Nanobody edits against a Microbacterium Lrp/AsnC family regulator

A helical threonine, lying close to a strand with backbone groups free to hydrogen bond, marks this site on an Lrp/AsnC family transcriptional regulator from an unclassified Microbacterium. Leucines, valines and several arginines surround it. All structures and binding changes here come from a model's assessment of each variant, and none is measured.

Target, possibly one domain of the protein: MRAPRADAAAARVIRDIRVRLDSAALGYPLQGIIKVRMRNHTPQNVRDLYDALAAIPHALQVFHVAGVDDFLVHVAVPSAEALRDTVLRHITVHPAVRSTETQLVFELRDGSGLLPVD

Starting nanobody: QVQLVESGGGLVQPGGSLRLSCAASGFTSSIDLMAWFRQAPGKEREGVSWLGSDGDTTTYVDSVKDRFTISRHNANNTVYLQMNMLKPEDTAIYYCAAAELDEFGNRYDEFDYWGQGTQVTVSS

Co-folded model of the target and the binder:
Amino acid sequence: MRAPRADAAAARVIRDIRVRLDSAALGYPLQGIIKVRMRNHTPQNVRDLYDALAAIPHALQVFHVAGVDDFLVHVAVPSAEALRDTVLRHITVHPAVRSTETQLVFELRDGSGLLPVD
Amino acid sequence: QVQLVESGGGLVQPGGSLRLSCAASGFTSSIDLMAWFRQAPGKEREGVSWLGSDGDTTTYVDSVKDRFTISRHNANNTVYLQMNMLKPEDTAIYYCAAAELDEFGNRYDEFDYWGQGTQVTVSS
Repeated sequence: MRAPRADAAAARVIRDIRVRLDSAALGYPLQGIIKVRMRNHTPQNVRDLYDALAAIPHALQVFHVAGVDDFLVHVAVPSAEALRDTVLRHITVHPAVRSTETQLVFELRDGSGLLPVD
Repeated sequence: QVQLVESGGGLVQPGGSLRLSCAASGFTSSIDLMAWFRQAPGKEREGVSWLGSDGDTTTYVDSVKDRFTISRHNANNTVYLQMNMLKPEDTAIYYCAAAELDEFGNRYDEFDYWGQGTQVTVSS
């Protein structure tokens, strides 16, 4: 295991160090992407919804995107029922939400990344 | 045929209370999401409160939070909006709305069903 603190001046490229956990091993085998479209795009509504979506239990990450949809919410849940409850309780009833669509994730792979490997 | 009928509107003094009712009929399946909207003169219609099919999941816009309470009585398929500490800025036509959700709880567009509205006027 490396000691990344040995070069504190170079650490401005390193944002933080995190443990990556297997969501399926933690009891969250099902992943979904929830596409969210806003009713009104005021800066405050965008900020408030973004904060609310990021606080959802089981949310892995939230993307603020351009296009028809405004946000993509990536979740890991124990079951299809839990996925439905997450959408209903936290997203569909939110005042700023116009509509949602849920896509199941069949597989996730890491890309090549930004750093060259020789 | 699907109908939503609002009642309970009226004239009330500032600080007063009203309870709006929305009776739902003609549905062949359960209604998954109920909501109250309002439209003040010269303004666009805005959402006020939402109630999920579980009867426990509720949401409110900030301007009415802690003053308004949405609830449902399953026996008569009626949704209520208890409005306390009413202010002149609450003056509007109040509409009941309902939506059916898909198996994942998604709503693909705005609400499917709307009532005719009931007038609430808060004036001294």

Numbering is sequential along each chain, with no antibody scheme. The starting design, whose CDR2 rests on the helix while CDR3 follows the strand, begins as the current lead.

The first mutant is R107K in CDR3. The arginine pairs backbone to backbone with target T100, hydrogen bonds to the backbone of T92, V97 and R98, packs against T92 and lies near the like-charged R39. Predicted binding is essentially unchanged, and the edit is set aside. Lysine keeps only the bonds to T100 and R98, suggesting that arginine's extra reach is dispensable.

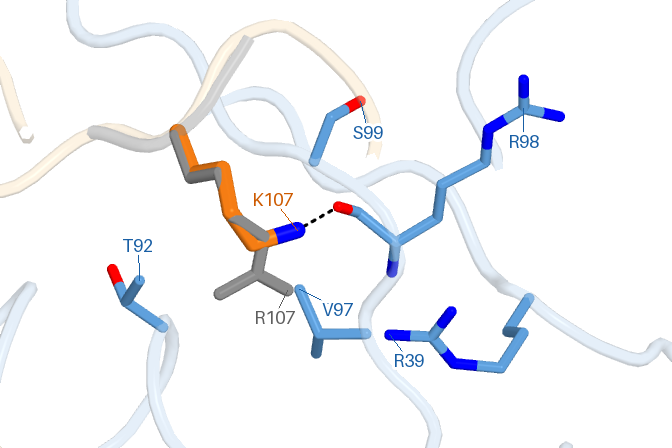
R107K near target R39, T92, V97 and R98, with the old side chain gray, the new one orange and target residues blue. Only one of the repeated predictions is pictured each time, with dashes for its possible hydrogen bonds; the text counts only contacts that most of the models share.

L33I/N106D alters a CDR1 leucine that grazes target T92 and V93, and a CDR3 asparagine that hydrogen bonds to T100 and T102 and packs against T100 and E101. The model finds binding about equally likely, so neither edit stays. Isoleucine meets target V93, while aspartate, nearly asparagine's shape, preserves the threonine bonds and adds one to the T102 backbone.

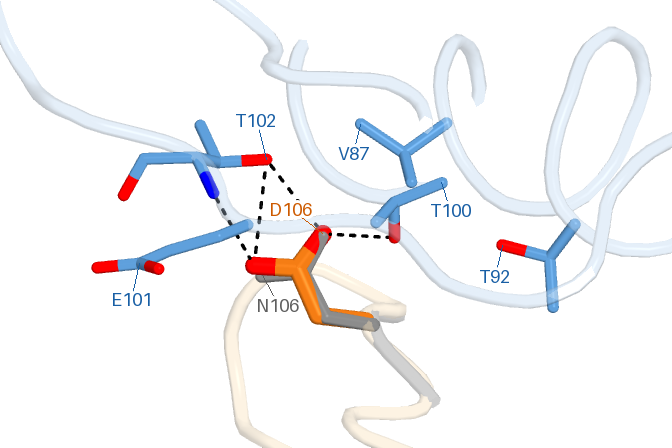
N106D beside target T100, E101 and T102.

D109G removes a CDR3 aspartate that forms a salt bridge with target R98. Predicted binding holds level, and the current lead stands. Glycine only brushes target R98 and S99, so the bridge seems to be worth little on balance.

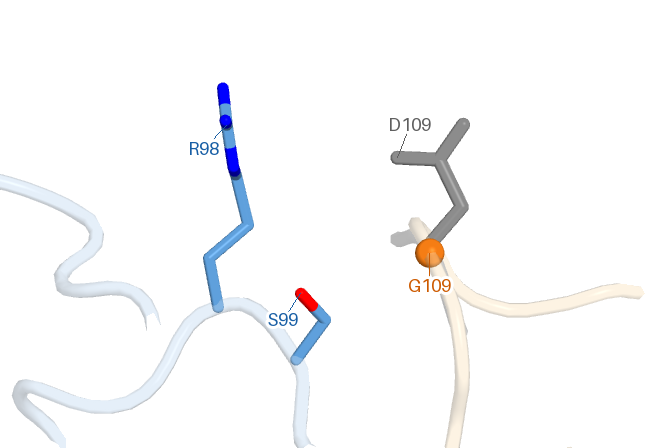
D109G beside target R98 and S99.

N106P replaces the asparagine bonded to target T100 and T102. This mutant is predicted to bind far more weakly and is dropped. The model cannot place it reliably. Proline has no polar side chain and restricts the backbone, either of which could spoil the fit to the strand.

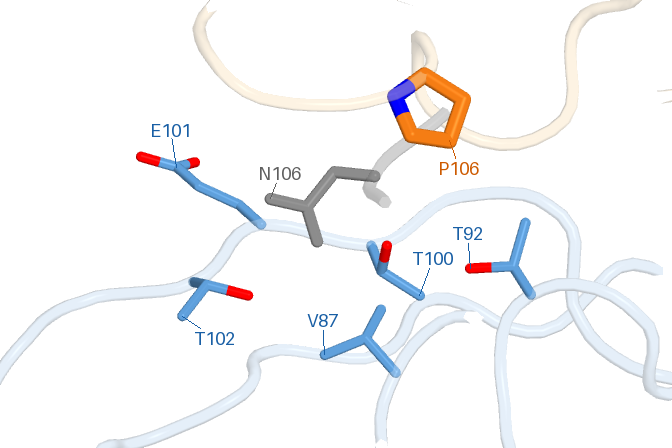
N106P laid onto the earlier pose, near target T92, T100 and T102.

G52D/L101I changes a CDR2 glycine at the fringe of target V93 and a CDR3 leucine resting on T92. Predicted binding is reduced, and the pair is discarded. With no dependable pose, the cause is unclear: a charge beside a hydrophobic patch and a differently branched side chain are both candidates.

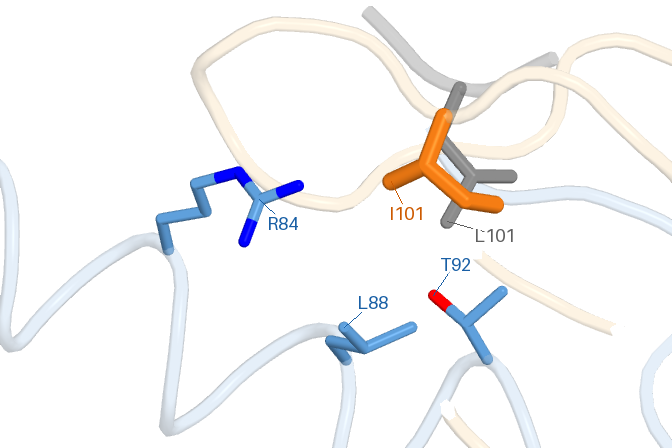
L101I near target R84, L88 and T92.

N106L puts leucine in place of the asparagine that bonds to the target's strand threonines. Binding becomes much less likely by the model, which settles on no pose, and the edit is rejected. Leucine is close to asparagine in size, so the missing polar group is the likely cause.

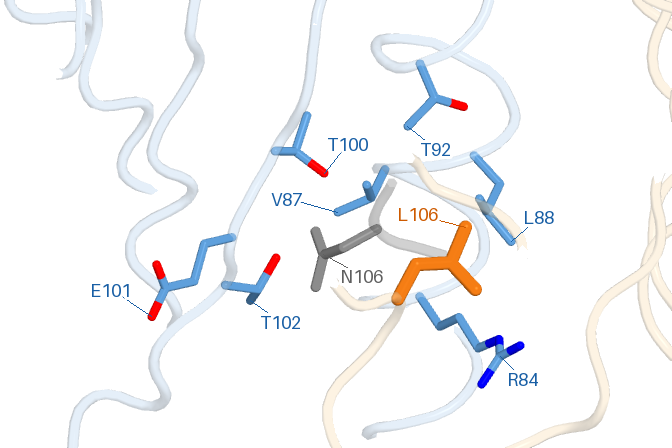
N106L among target V87, T92, T100 and T102.

S53T/N106L combines that replacement with an edit to a CDR2 serine that skims target L88. Predicted binding falls steeply, the pose is uncertain, and the current lead remains. N106L alone does similar damage, so little can be learned about S53T.

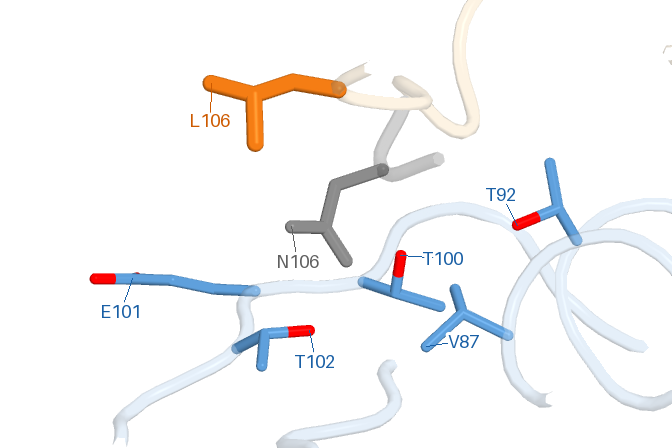
N106L laid onto the earlier pose, near target T100, E101 and T102.

T59S trims a CDR2 threonine that hydrogen bonds to the backbone of target V93 and packs against V93 and P95. Predicted binding is unchanged, and threonine stays. Serine makes the same contacts, so the methyl group appears optional.

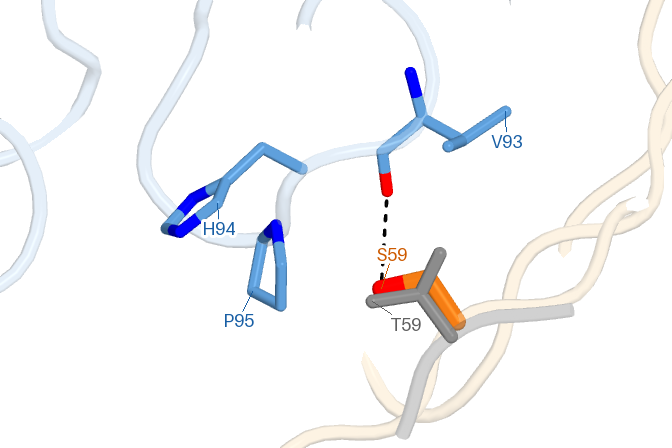
T59S beside target V93, H94 and P95.

Y108R/E110D edits a CDR3 tyrosine lying against target E101 and a glutamate salt-bridged to R39. The mutant is predicted to bind more tightly and becomes the current lead. The shorter aspartate keeps the bridge and also packs against target R98, while the arginine makes only glancing contact with S99 and T100. These modest shifts do not clearly explain the gain, and neither edit can be credited alone.

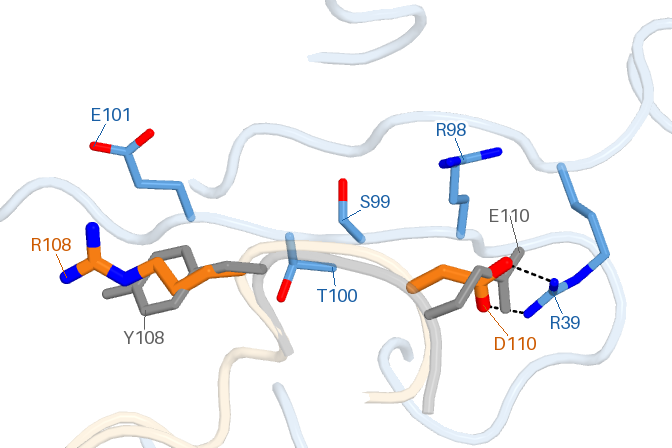
Y108R/E110D near target R39, R98, S99, T100 and E101.

G52A adds a methyl group to the CDR2 glycine, which in the current lead only just reaches target L88. Predicted binding is improved, and the edit is carried forward. Alanine packs against that leucine, and binder L101 and G105 regain their contacts with target T92. A small nonpolar group probably fills a gap and helps seat the loops, as the aspartate tried earlier may not.

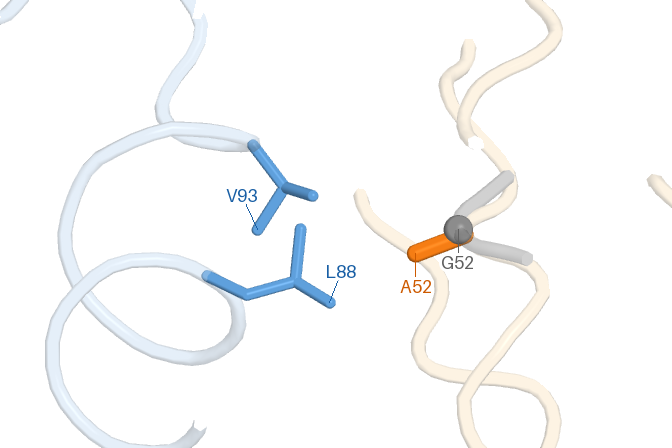
G52A beside target L88 and V93.

F104I/R107P replaces the CDR3 phenylalanine that lies on target L83, T102 and L104, along with the arginine bonded to the strand backbone. By the model this mutant is less likely to bind, and it is not kept. Isoleucine touches target A80 and L83 but misses T102 and L104. Proline, lacking a backbone NH, loses the pairing with target T100. Binder G105 and N106 also lose their bonds to target T92 and T100, despite new helix contacts elsewhere. Either edit could be loosening CDR3 from the strand.

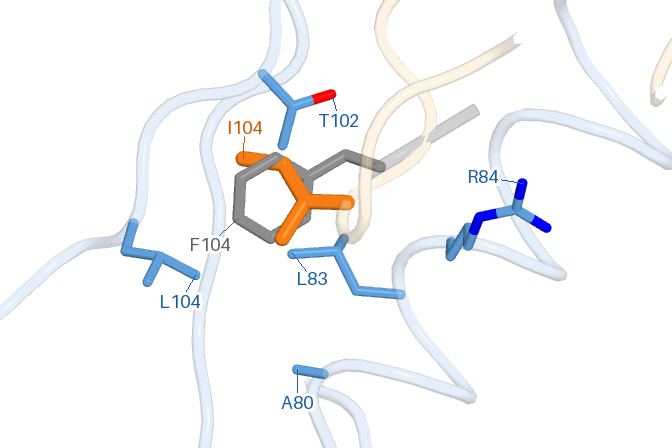
F104I among target A80, L83, T102 and L104.

T57I/R107K changes a CDR2 threonine packed against target R89 and V93, and again the arginine that bonds to the backbone of T92, V97, R98 and T100. Tighter binding is predicted, making this the current lead. Isoleucine extends the packing to target L88. Lysine keeps the R98 and T100 bonds, while binder L101 slips off target T92. Since R107K was neutral earlier, added hydrophobic coverage is the likelier explanation, though T57I is never tested alone.

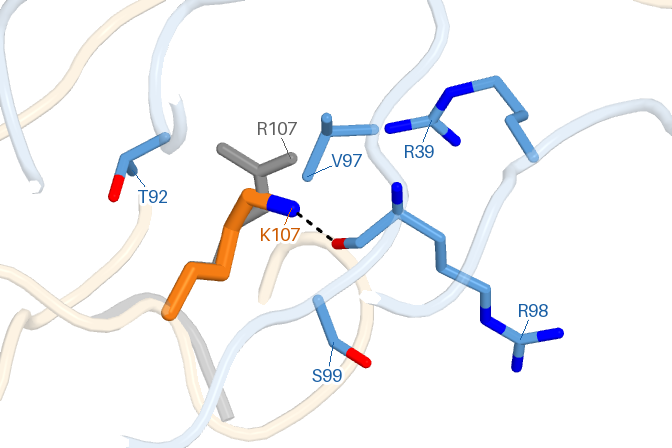
R107K near target R39, T92, V97 and R98.

D109G returns in this new background, again removing the salt bridge to target R98. This time predicted binding is improved, and the edit joins the current lead. Glycine makes little contact, but binder R108 now packs against target E101 and forms a salt bridge with it. Binder D54 gains contact with target L88, and binder D110 gives up its bridge to R39. Added flexibility, or removal of a neighboring negative charge, may free R108. That would explain why the edit did nothing when this position held tyrosine.

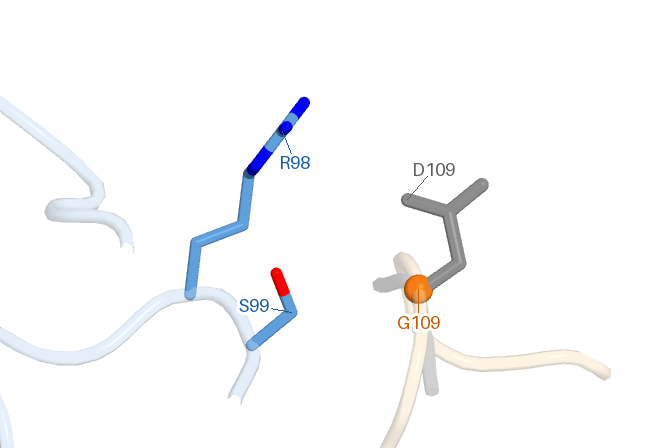
D109G beside target R98 and S99.

G105R puts a long, charged side chain on the CDR3 glycine whose backbone hydrogen bonds to target T92. Predicted binding is sharply reduced, and glycine is retained. No trustworthy pose emerges, leaving crowding, charge and backbone strain as possible causes.

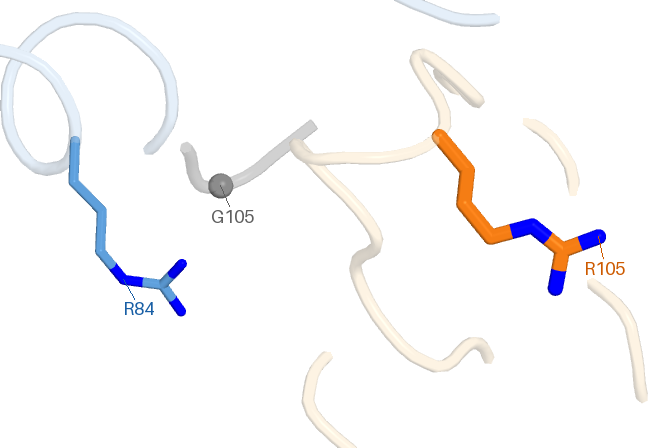
G105R laid onto the earlier pose, near target R84.

G105A adds just a methyl to the same glycine, bonded to target T92. It too is predicted to bind far more weakly, has no reliable pose and is discarded. Charge therefore cannot be the whole explanation. The loop probably has no room for a side chain here, or needs a turn that only glycine readily makes.

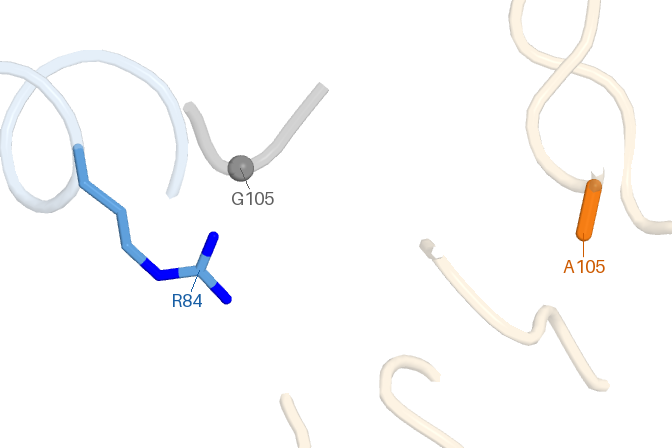
G105A laid onto the earlier pose, near target R84.

The best design carries G52A/T57I/R107K/Y108R/D109G/E110D. It has a confidently modelled interface and is predicted to bind far more tightly than the start.

Final nanobody: QVQLVESGGGLVQPGGSLRLSCAASGFTSSIDLMAWFRQAPGKEREGVSWLASDGDITTYVDSVKDRFTISRHNANNTVYLQMNMLKPEDTAIYYCAAAELDEFGNKRGDFDYWGQGTQVTVSS

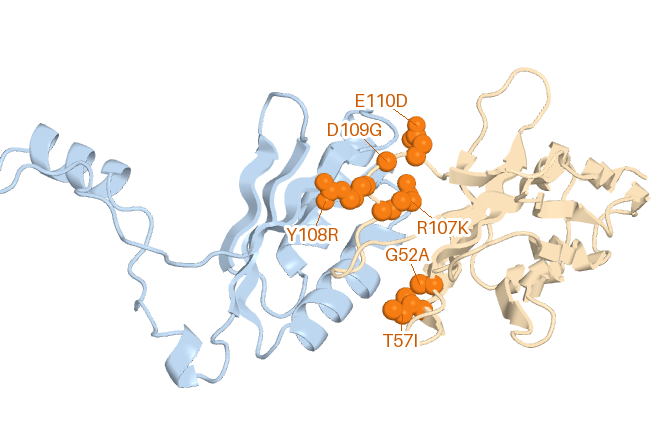
The final complex, with the target pale blue, the binder pale orange and the changed side chains as orange spheres.

The predictions favor a CDR3 that fits closely between the target's helix and strand. That means glycine at binder position 105 for the bond to target T92, and asparagine or aspartate at 106 for target T100 and T102. Arginine or lysine at 107 maintains the backbone pairing with the strand. Phenylalanine at 104 covers target L83 and L104, though its contribution is not isolated.

In CDR2, they favor nonpolar cover for target L88 and V93, with alanine at binder position 52 and probably isoleucine at 57, plus a small hydroxyl side chain at 59. Arginine at 108 reaches target E101 when glycine follows it, whereas salt bridges to target R39 and R98 appear expendable. The model argues against side chains at binder position 105 and leucine or proline at 106 and, less certainly, against the edits in G52D/L101I and F104I/R107P.